Minibinder designs against a Verrucomicrobiae NAD(P)H-dependent oxidoreductase

Target sequence: MKFAILNTNLTPGGKPATLAETLASLFADAGHAVAPIHLGALDLPACDGHLCYQNAATISLTETLAAVDAILLVSPIYNYDLNAAAKNLIELTGNSWRGKAVGLVCLAGAHRSYLAPLAFLNSLAMDYRCLVSPRYVYVTRADFENGHELPREGEIHKRLRFLANEMPVLAEAAAKIATFERF

Starting binder: MDEIEKELEKIEVIFEILFENFIEDMEKDAENGDVDPEELEEFKNQINQIYKFEFEIIREIFS

In silico complex, binder last:
């Protein structure tokens, strides 16, 4: 299967990149194709409801997302939600999300506020009929060692492995739902 | 119609298993002081409602 790993943090490197790379390696080691995408490396416009949809970067990203079986979001938590770049991503590429299996890995500073991403995940389910994984991985600064290193024997790495094993099952389910005739 | 419902029932079982495993993760975090217990209870209430509506909407599309 093919998985997009979307890092919505706009600066390169750091803890978000470690999480995205770890997750990408887990899918690749399981024999899946991976499309790693870092939003900060793309020249995406802010969504204006008009000209943004003609932008070459918007079109290219939309086509990439349309071609994958599932999407994994790796996002910082800002202001009790995913960051503004994640919201802009959905606004720009909306229809490519329809019926997709979606998983989340999110990162915050000190505490795991498991309610924080629910509004974002609910919008994917309600607007695009995404098959949103019930499990997501919430990461904090304390889960890292030596700056940006994620311990391989740590709890977060274990939860990332579980998510990577679960997502192909959800992606197959989403593909099956897509075969049914709609009235 | 029976085929669609059989597939949806399989997916619902998968969701229940994944949800139970996720609750175990969150309860471990709460025991370690990483999660406010009141927030965890509110999460359980909200997420259960979201998944219920998700499958109801999917069923309505095919009815």
């Amino acid at each position: 299967m093919k998985f997009a790993i979307l890092n919505t943090n706009l600066t390169p490197g750091g803890k978000p990149a470690t999480l995205a790379e770890t997750l990408a390696s887990l899918f690749a080691d399981a024999g899946h194709a991976v499309a790693p995408i870092h939003l900060g490396a793309l020249d995406l416009p802010a969504c204006d409801g008009h000209l943004c949809y003609q932008n070459a970067a918007t079109i290219s990203l939309t086509e990439t997302l349309a071609a994958v079986d599932a999407i994994l979001l790796v996002s910082p938590i800002y202001n009790y939600d995913l960051n503004a770049a994640a919201k802009n991503l959905i606004e720009l590429t909306g229809n490519s999300w329809r019926g997709k299996a979606v998983g989340l890995v999110c990162l915050a500073g000190a505490h795991r506020s498991y309610l924080a991403p629910l509004a974002f995940l609910n919008s994917l389910a309600m607007d695009y009929r995404c098959l949103v994984s019930p499990r997501y991985v919430y990461v904090t600064r304390a889960d890292f060692e030596n700056g940006h290193e994620l311990p391989r024997e740590g709890e977060i790495h274990k939860r990332l492995r579980f998510l990577a094993n679960e997502m192909p099952v959800l992606a197959e389910a989403a593909a099956k739902i897509a075969t049914f005739e709609r009235f | 119609m029976d085929e669609i419902e059989k597939e949806l029932e399989k997916i619902e079982v998968i969701f229940e298993i994944l949800f139970e495993n996720f609750i175990e993760d969150m309860e471990k975090d709460a025991e370690n002081g990483d999660v406010d217990p009141e927030e965890l209870e509110e999460f359980k209430n909200q997420i259960n409602q979201i998944y219920k509506f998700e499958f109801e909407i999917i069923r309505e599309i095919f009815s």

The structures and binding effects reported here, however plausible, were only predicted and never measured.

After F19W, in the binder's first helix, the model showed a gain in affinity over the starting design. Both rings only grazed target Pro134. Elsewhere, binder Glu39 left target Ser113 and binder Tyr51 lost its hydrogen bond to the Pro134 backbone, so the contacts did not explain the gain. This design became the incumbent.

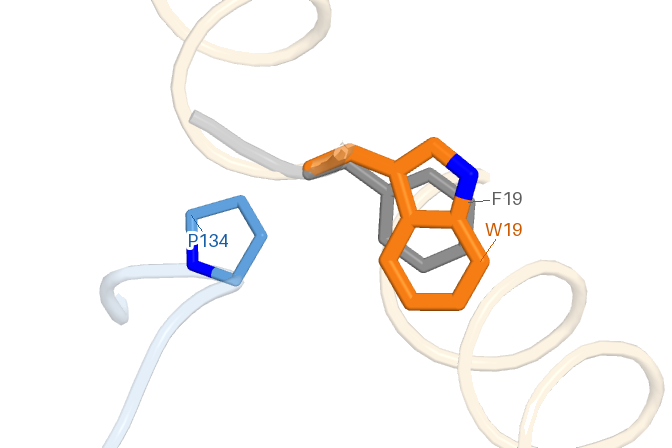
F19W beside target Pro134, with the old side chain gray, the new one orange and target residues blue. Dashes in these pictures mark polar contacts in a single prediction; a bond that most other predictions lack is treated as absent in the text.

The I50F design, set against the incumbent, was a weaker predicted binder. In the second helix, Ile50 had rested on target Leu118, whereas the ring lay against Leu121, Asn122 and Ala125. Binder Tyr51 regained its hydrogen bond, but the ring's position was apparently a poor trade in this background.

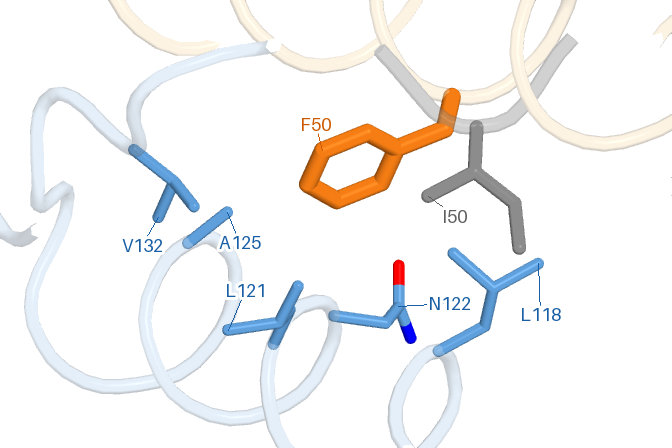
I50F with target Leu118, Leu121, Asn122 and Ala125.

In the calculations, I14F appeared to compromise binding. Ile14, in the first helix, had touched target Val169, and phenylalanine also reached Glu166 and Leu170. A bulky ring next to a charged carboxylate may have fitted poorly despite its wider reach.

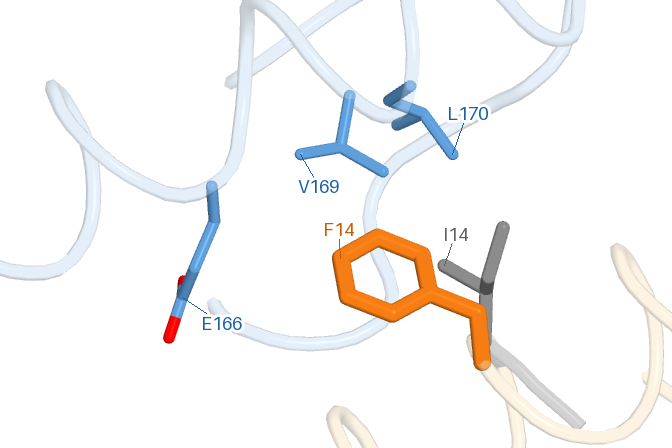
I14F with target Glu166, Val169 and Leu170.

Binding was modelled for D25Y, which hurt it severely. Asp25, in the first helix, had formed salt bridges with target Arg135 and Arg159 and a backbone hydrogen bond to Arg159. The tyrosine design could not be placed reliably on the target, plausibly because a neutral ring could not replace those charge pairs.

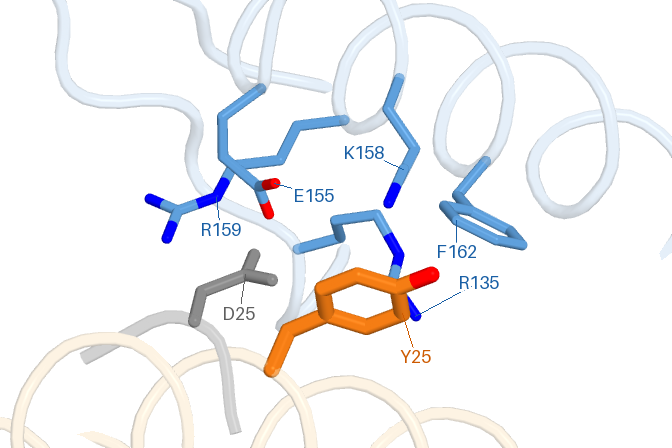
D25Y with target Arg135, Glu155 and Arg159.

With E7R in place, predicted binding was far weaker than for the incumbent. Glu7, early in the first helix, had lain against target Lys176 and Phe180. No dependable binding mode emerged with arginine, whose positive charge probably suited the neighboring lysine poorly.

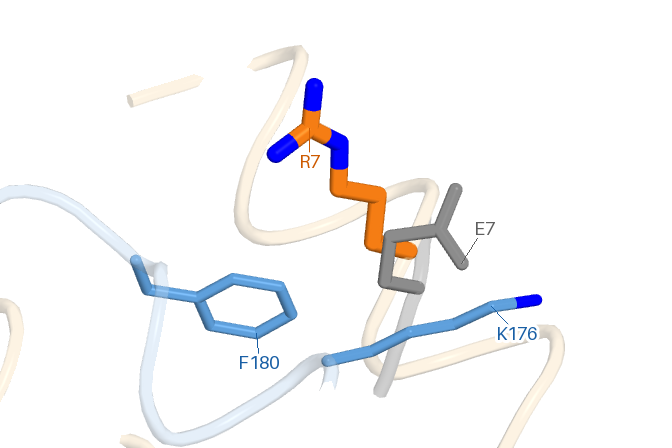
E7R with target Lys176 and Phe180.

After D34H, the binder showed a computed loss in affinity. Asp34, in the loop between the helices, had made a salt bridge with target Arg112. Histidine packed against that arginine and hydrogen-bonded to it, including backbone to backbone, but this seemingly did not make up for the missing charge.

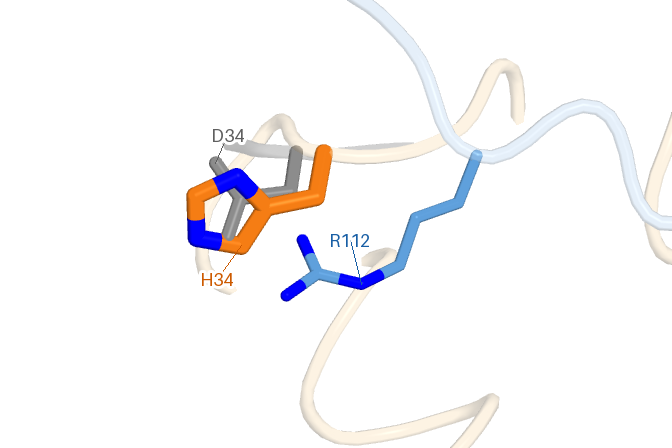
D34H with target Arg112.

The design combining W19A and F22N, both in the first helix, was a stronger predicted binder than the incumbent and replaced it. Ala19 brushed target Pro134 as lightly as tryptophan had. Phe22 had packed against target Tyr114, Pro134, Arg135 and Tyr136. Asn22 stayed against Tyr114, Arg135 and Tyr136 and hydrogen-bonded to the Pro134 backbone, while binder Leu18 shifted from target Leu170 toward Ser133 and Arg135. A small amide may suit this loop's available backbone, though neither replacement was tested alone.

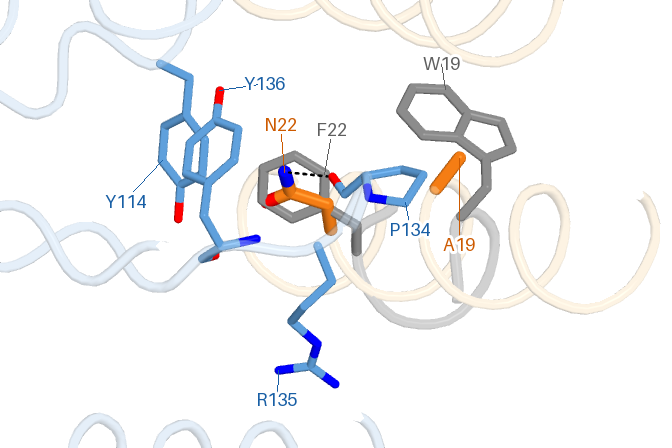
W19A and F22N with target Tyr114, Pro134, Arg135 and Tyr136.

In the model, I57S appeared to be neutral. Ile57, in the second helix, had contacted target Ala125 and Met126. Serine kept Met126 and hydrogen-bonded to Arg129, suggesting that hydrophobic bulk was dispensable here. The incumbent stayed.

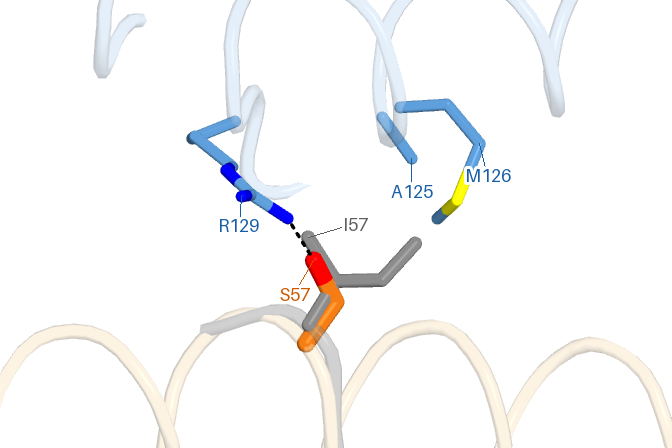
I57S with target Ala125, Met126 and Arg129.

Binding was computed for I57E with I61R, which together neither helped nor hurt. Glu57 gave up the isoleucine's packing and found no lasting partner. Near the end of the second helix, Ile61 had touched target Arg129 and Arg182. Arg61 formed a salt bridge with target Glu181 but sat against the like-charged Arg129, so gains and losses may have cancelled. The pair was not kept.

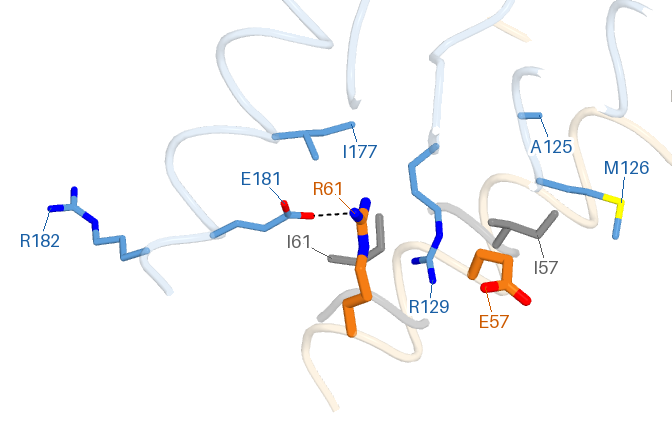
I57E and I61R with target Met126, Arg129, Glu181 and Arg182.

With I14L in place, predicted binding was about the same as for the incumbent. Leucine kept the contact with target Val169 and added Leu170. Given the phenylalanine result, this patch seemed to prefer a medium-sized aliphatic side chain. Ile14 was retained.

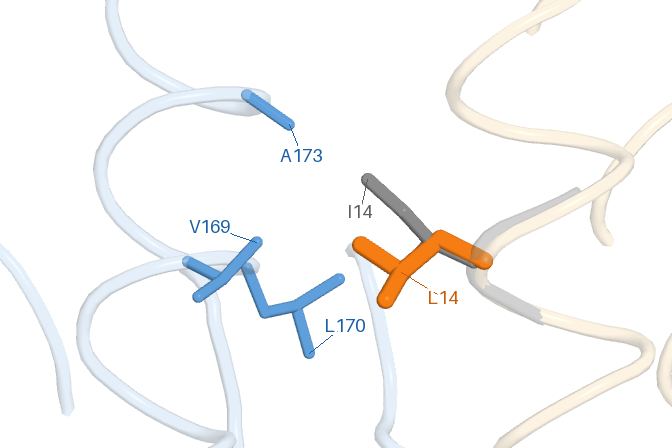
I14L with target Val169, Leu170 and Ala173.

After V35M, in the connecting loop, the binder showed a predicted gain in affinity and became the incumbent. Both side chains lay on target Tyr114, though flexible methionine may have fitted the ring better. Nearby, the salt bridge to target Arg112 passed from binder Asp29 to Glu39, and binder Asn22 left Tyr114. Binder Ile47 and Ile50 picked up target Tyr136 and Asn122, respectively, so the benefit may have been indirect.

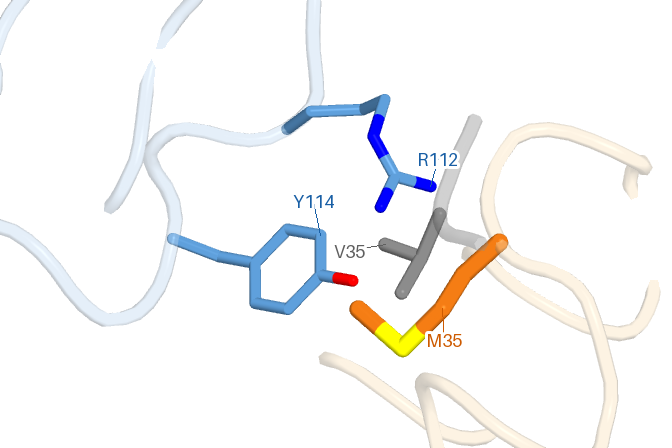
V35M with target Arg112 and Tyr114.

The E7F design, set against the incumbent, was a weaker binder in the model. Phenylalanine kept glutamate's partners, target Lys176 and Phe180, and added Ala173 and Ile177, while binder Ile11 lost target Leu131. Like the arginine result, this suggested that an acid beside Lys176 was worth keeping.

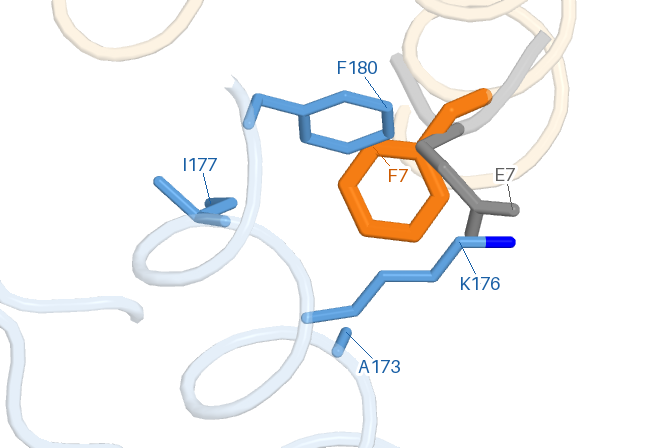
E7F with target Ala173, Lys176, Ile177 and Phe180.

By prediction, F15D appeared to compromise binding severely. Phe15, midway along the first helix, had sat against target Leu131, Pro134 and Leu170. The aspartate design had no convincing placement, probably because it put a charge into a hydrophobic patch while removing the ring that filled it.

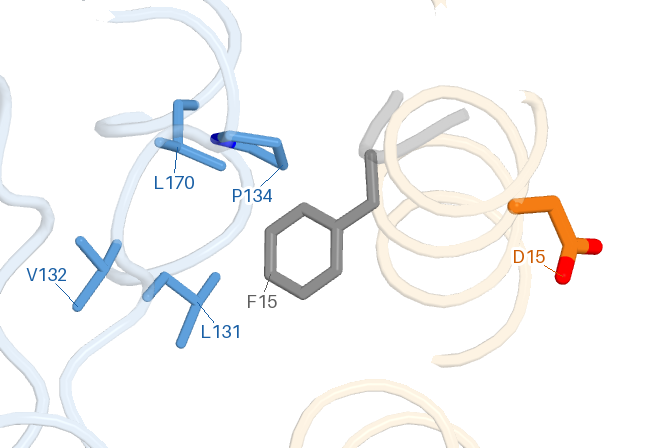
F15D overlaid on the earlier design's pose, with target Leu131, Val132, Pro134 and Leu170.

Binding was modelled for F53Y, which hurt it. Phe53, in the second helix, had touched target Asn122 and Met126, and tyrosine kept only Met126. Contacts shifted elsewhere too, including loss of the salt bridge between binder Glu39 and target Arg112. The added hydroxyl found no partner on the target and may have disturbed the fit.

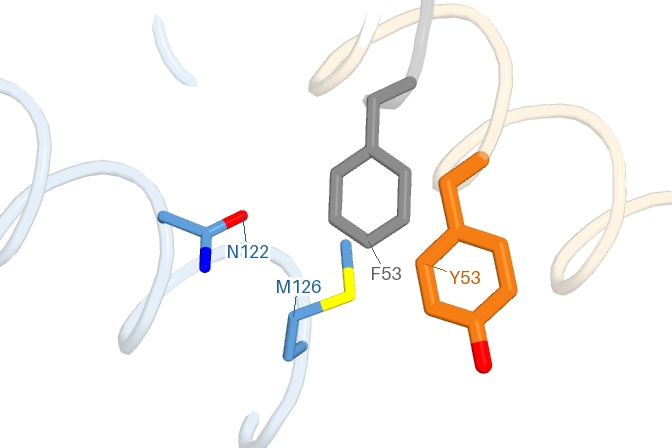
F53Y with target Asn122 and Met126.

With I4V in place, computed binding was about the same as for the incumbent, which was retained. Both side chains, near the binder's N-terminus, rested on target Phe180, so the extra carbon of isoleucine seemed unnecessary.

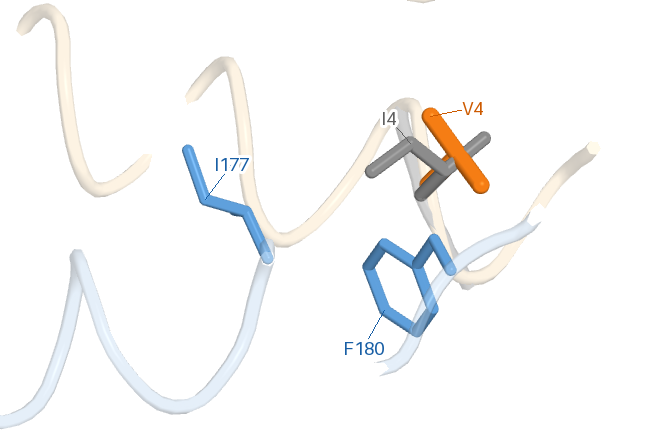
I4V with target Ile177 and Phe180.

After I50F was tried again, now alongside Ala19, Asn22 and Met35, the binder showed a predicted gain in affinity and became the incumbent. Ile50 had been touching only target Asn122. The ring now nestled among Leu118, Leu121, Asn122, Val132 and Pro134, and binder Glu54 gained a hydrogen bond to the Val132 backbone. Earlier, the same ring had reached Ala125 and missed Leu118, Val132 and Pro134. The intervening replacements may have opened this more hydrophobic seat, though none was isolated as the cause.

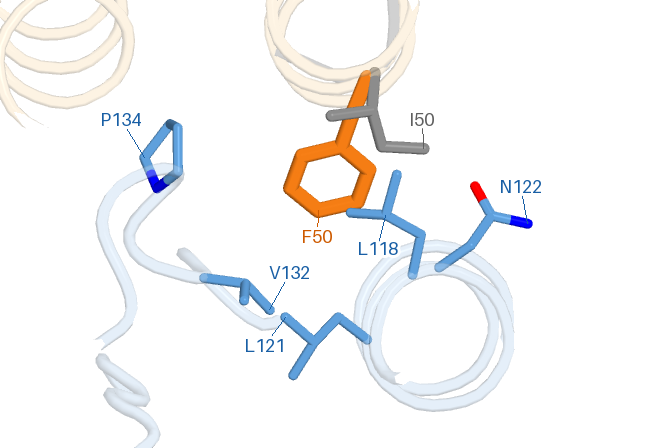
I50F with target Leu118, Leu121, Asn122, Val132 and Pro134.

The D25W design, set against the incumbent, was a far weaker predicted binder. Tryptophan packed against target Arg135, Val137, Arg159 and Phe162 but forfeited both of aspartate's salt bridges, and binder Asn21 lost a hydrogen bond to target Glu166. As with tyrosine, aromatic bulk seemed no substitute for negative charge.

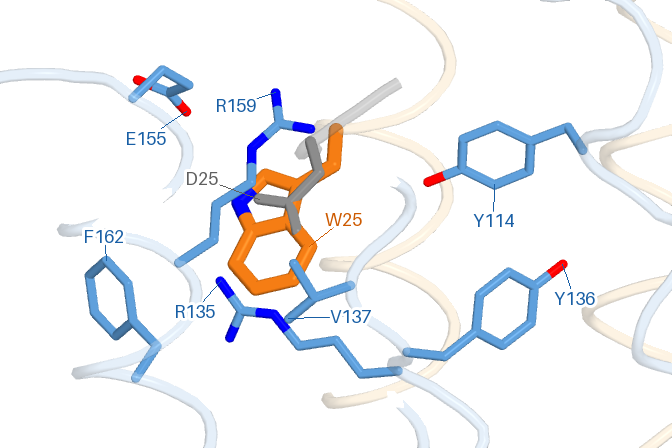
D25W with target Arg135, Val137, Arg159 and Phe162.

The best design overall carried F19A, F22N, V35M and I50F. It had a confidently modelled interface and was predicted to bind far better than the starting binder.

Final binder: MDEIEKELEKIEVIFEILAENNIEDMEKDAENGDMDPEELEEFKNQINQFYKFEFEIIREIFS

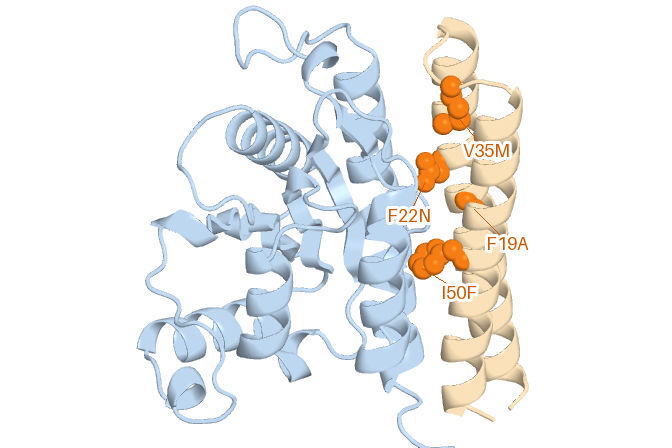
The whole final complex, with the target pale blue, the binder pale orange and side chains that differ from the start as orange spheres.

The predictions favored a hydrophobic center flanked by matched charges. Binder Phe15 covered target Leu131, Pro134 and Leu170, and Phe50 joined it beside Pro134, though only in the later background. Acids were preferred at binder position 25, facing target Arg135 and Arg159, at position 7 beside Lys176, and at position 34, which had paired with Arg112. The model also favored methionine at 35 against target Tyr114 and, together with Ala19, asparagine at 22 bonding to the Pro134 backbone.

Binder position 14 accepted isoleucine or leucine, while 4 and 57 tolerated smaller side chains, and 61 took arginine when paired with Glu57. The predictions disfavored a charge at 15, a ring at 14, a hydroxyl on Phe53, and every replacement tried for the acids at 7, 25 and 34, even those that touched more of the target.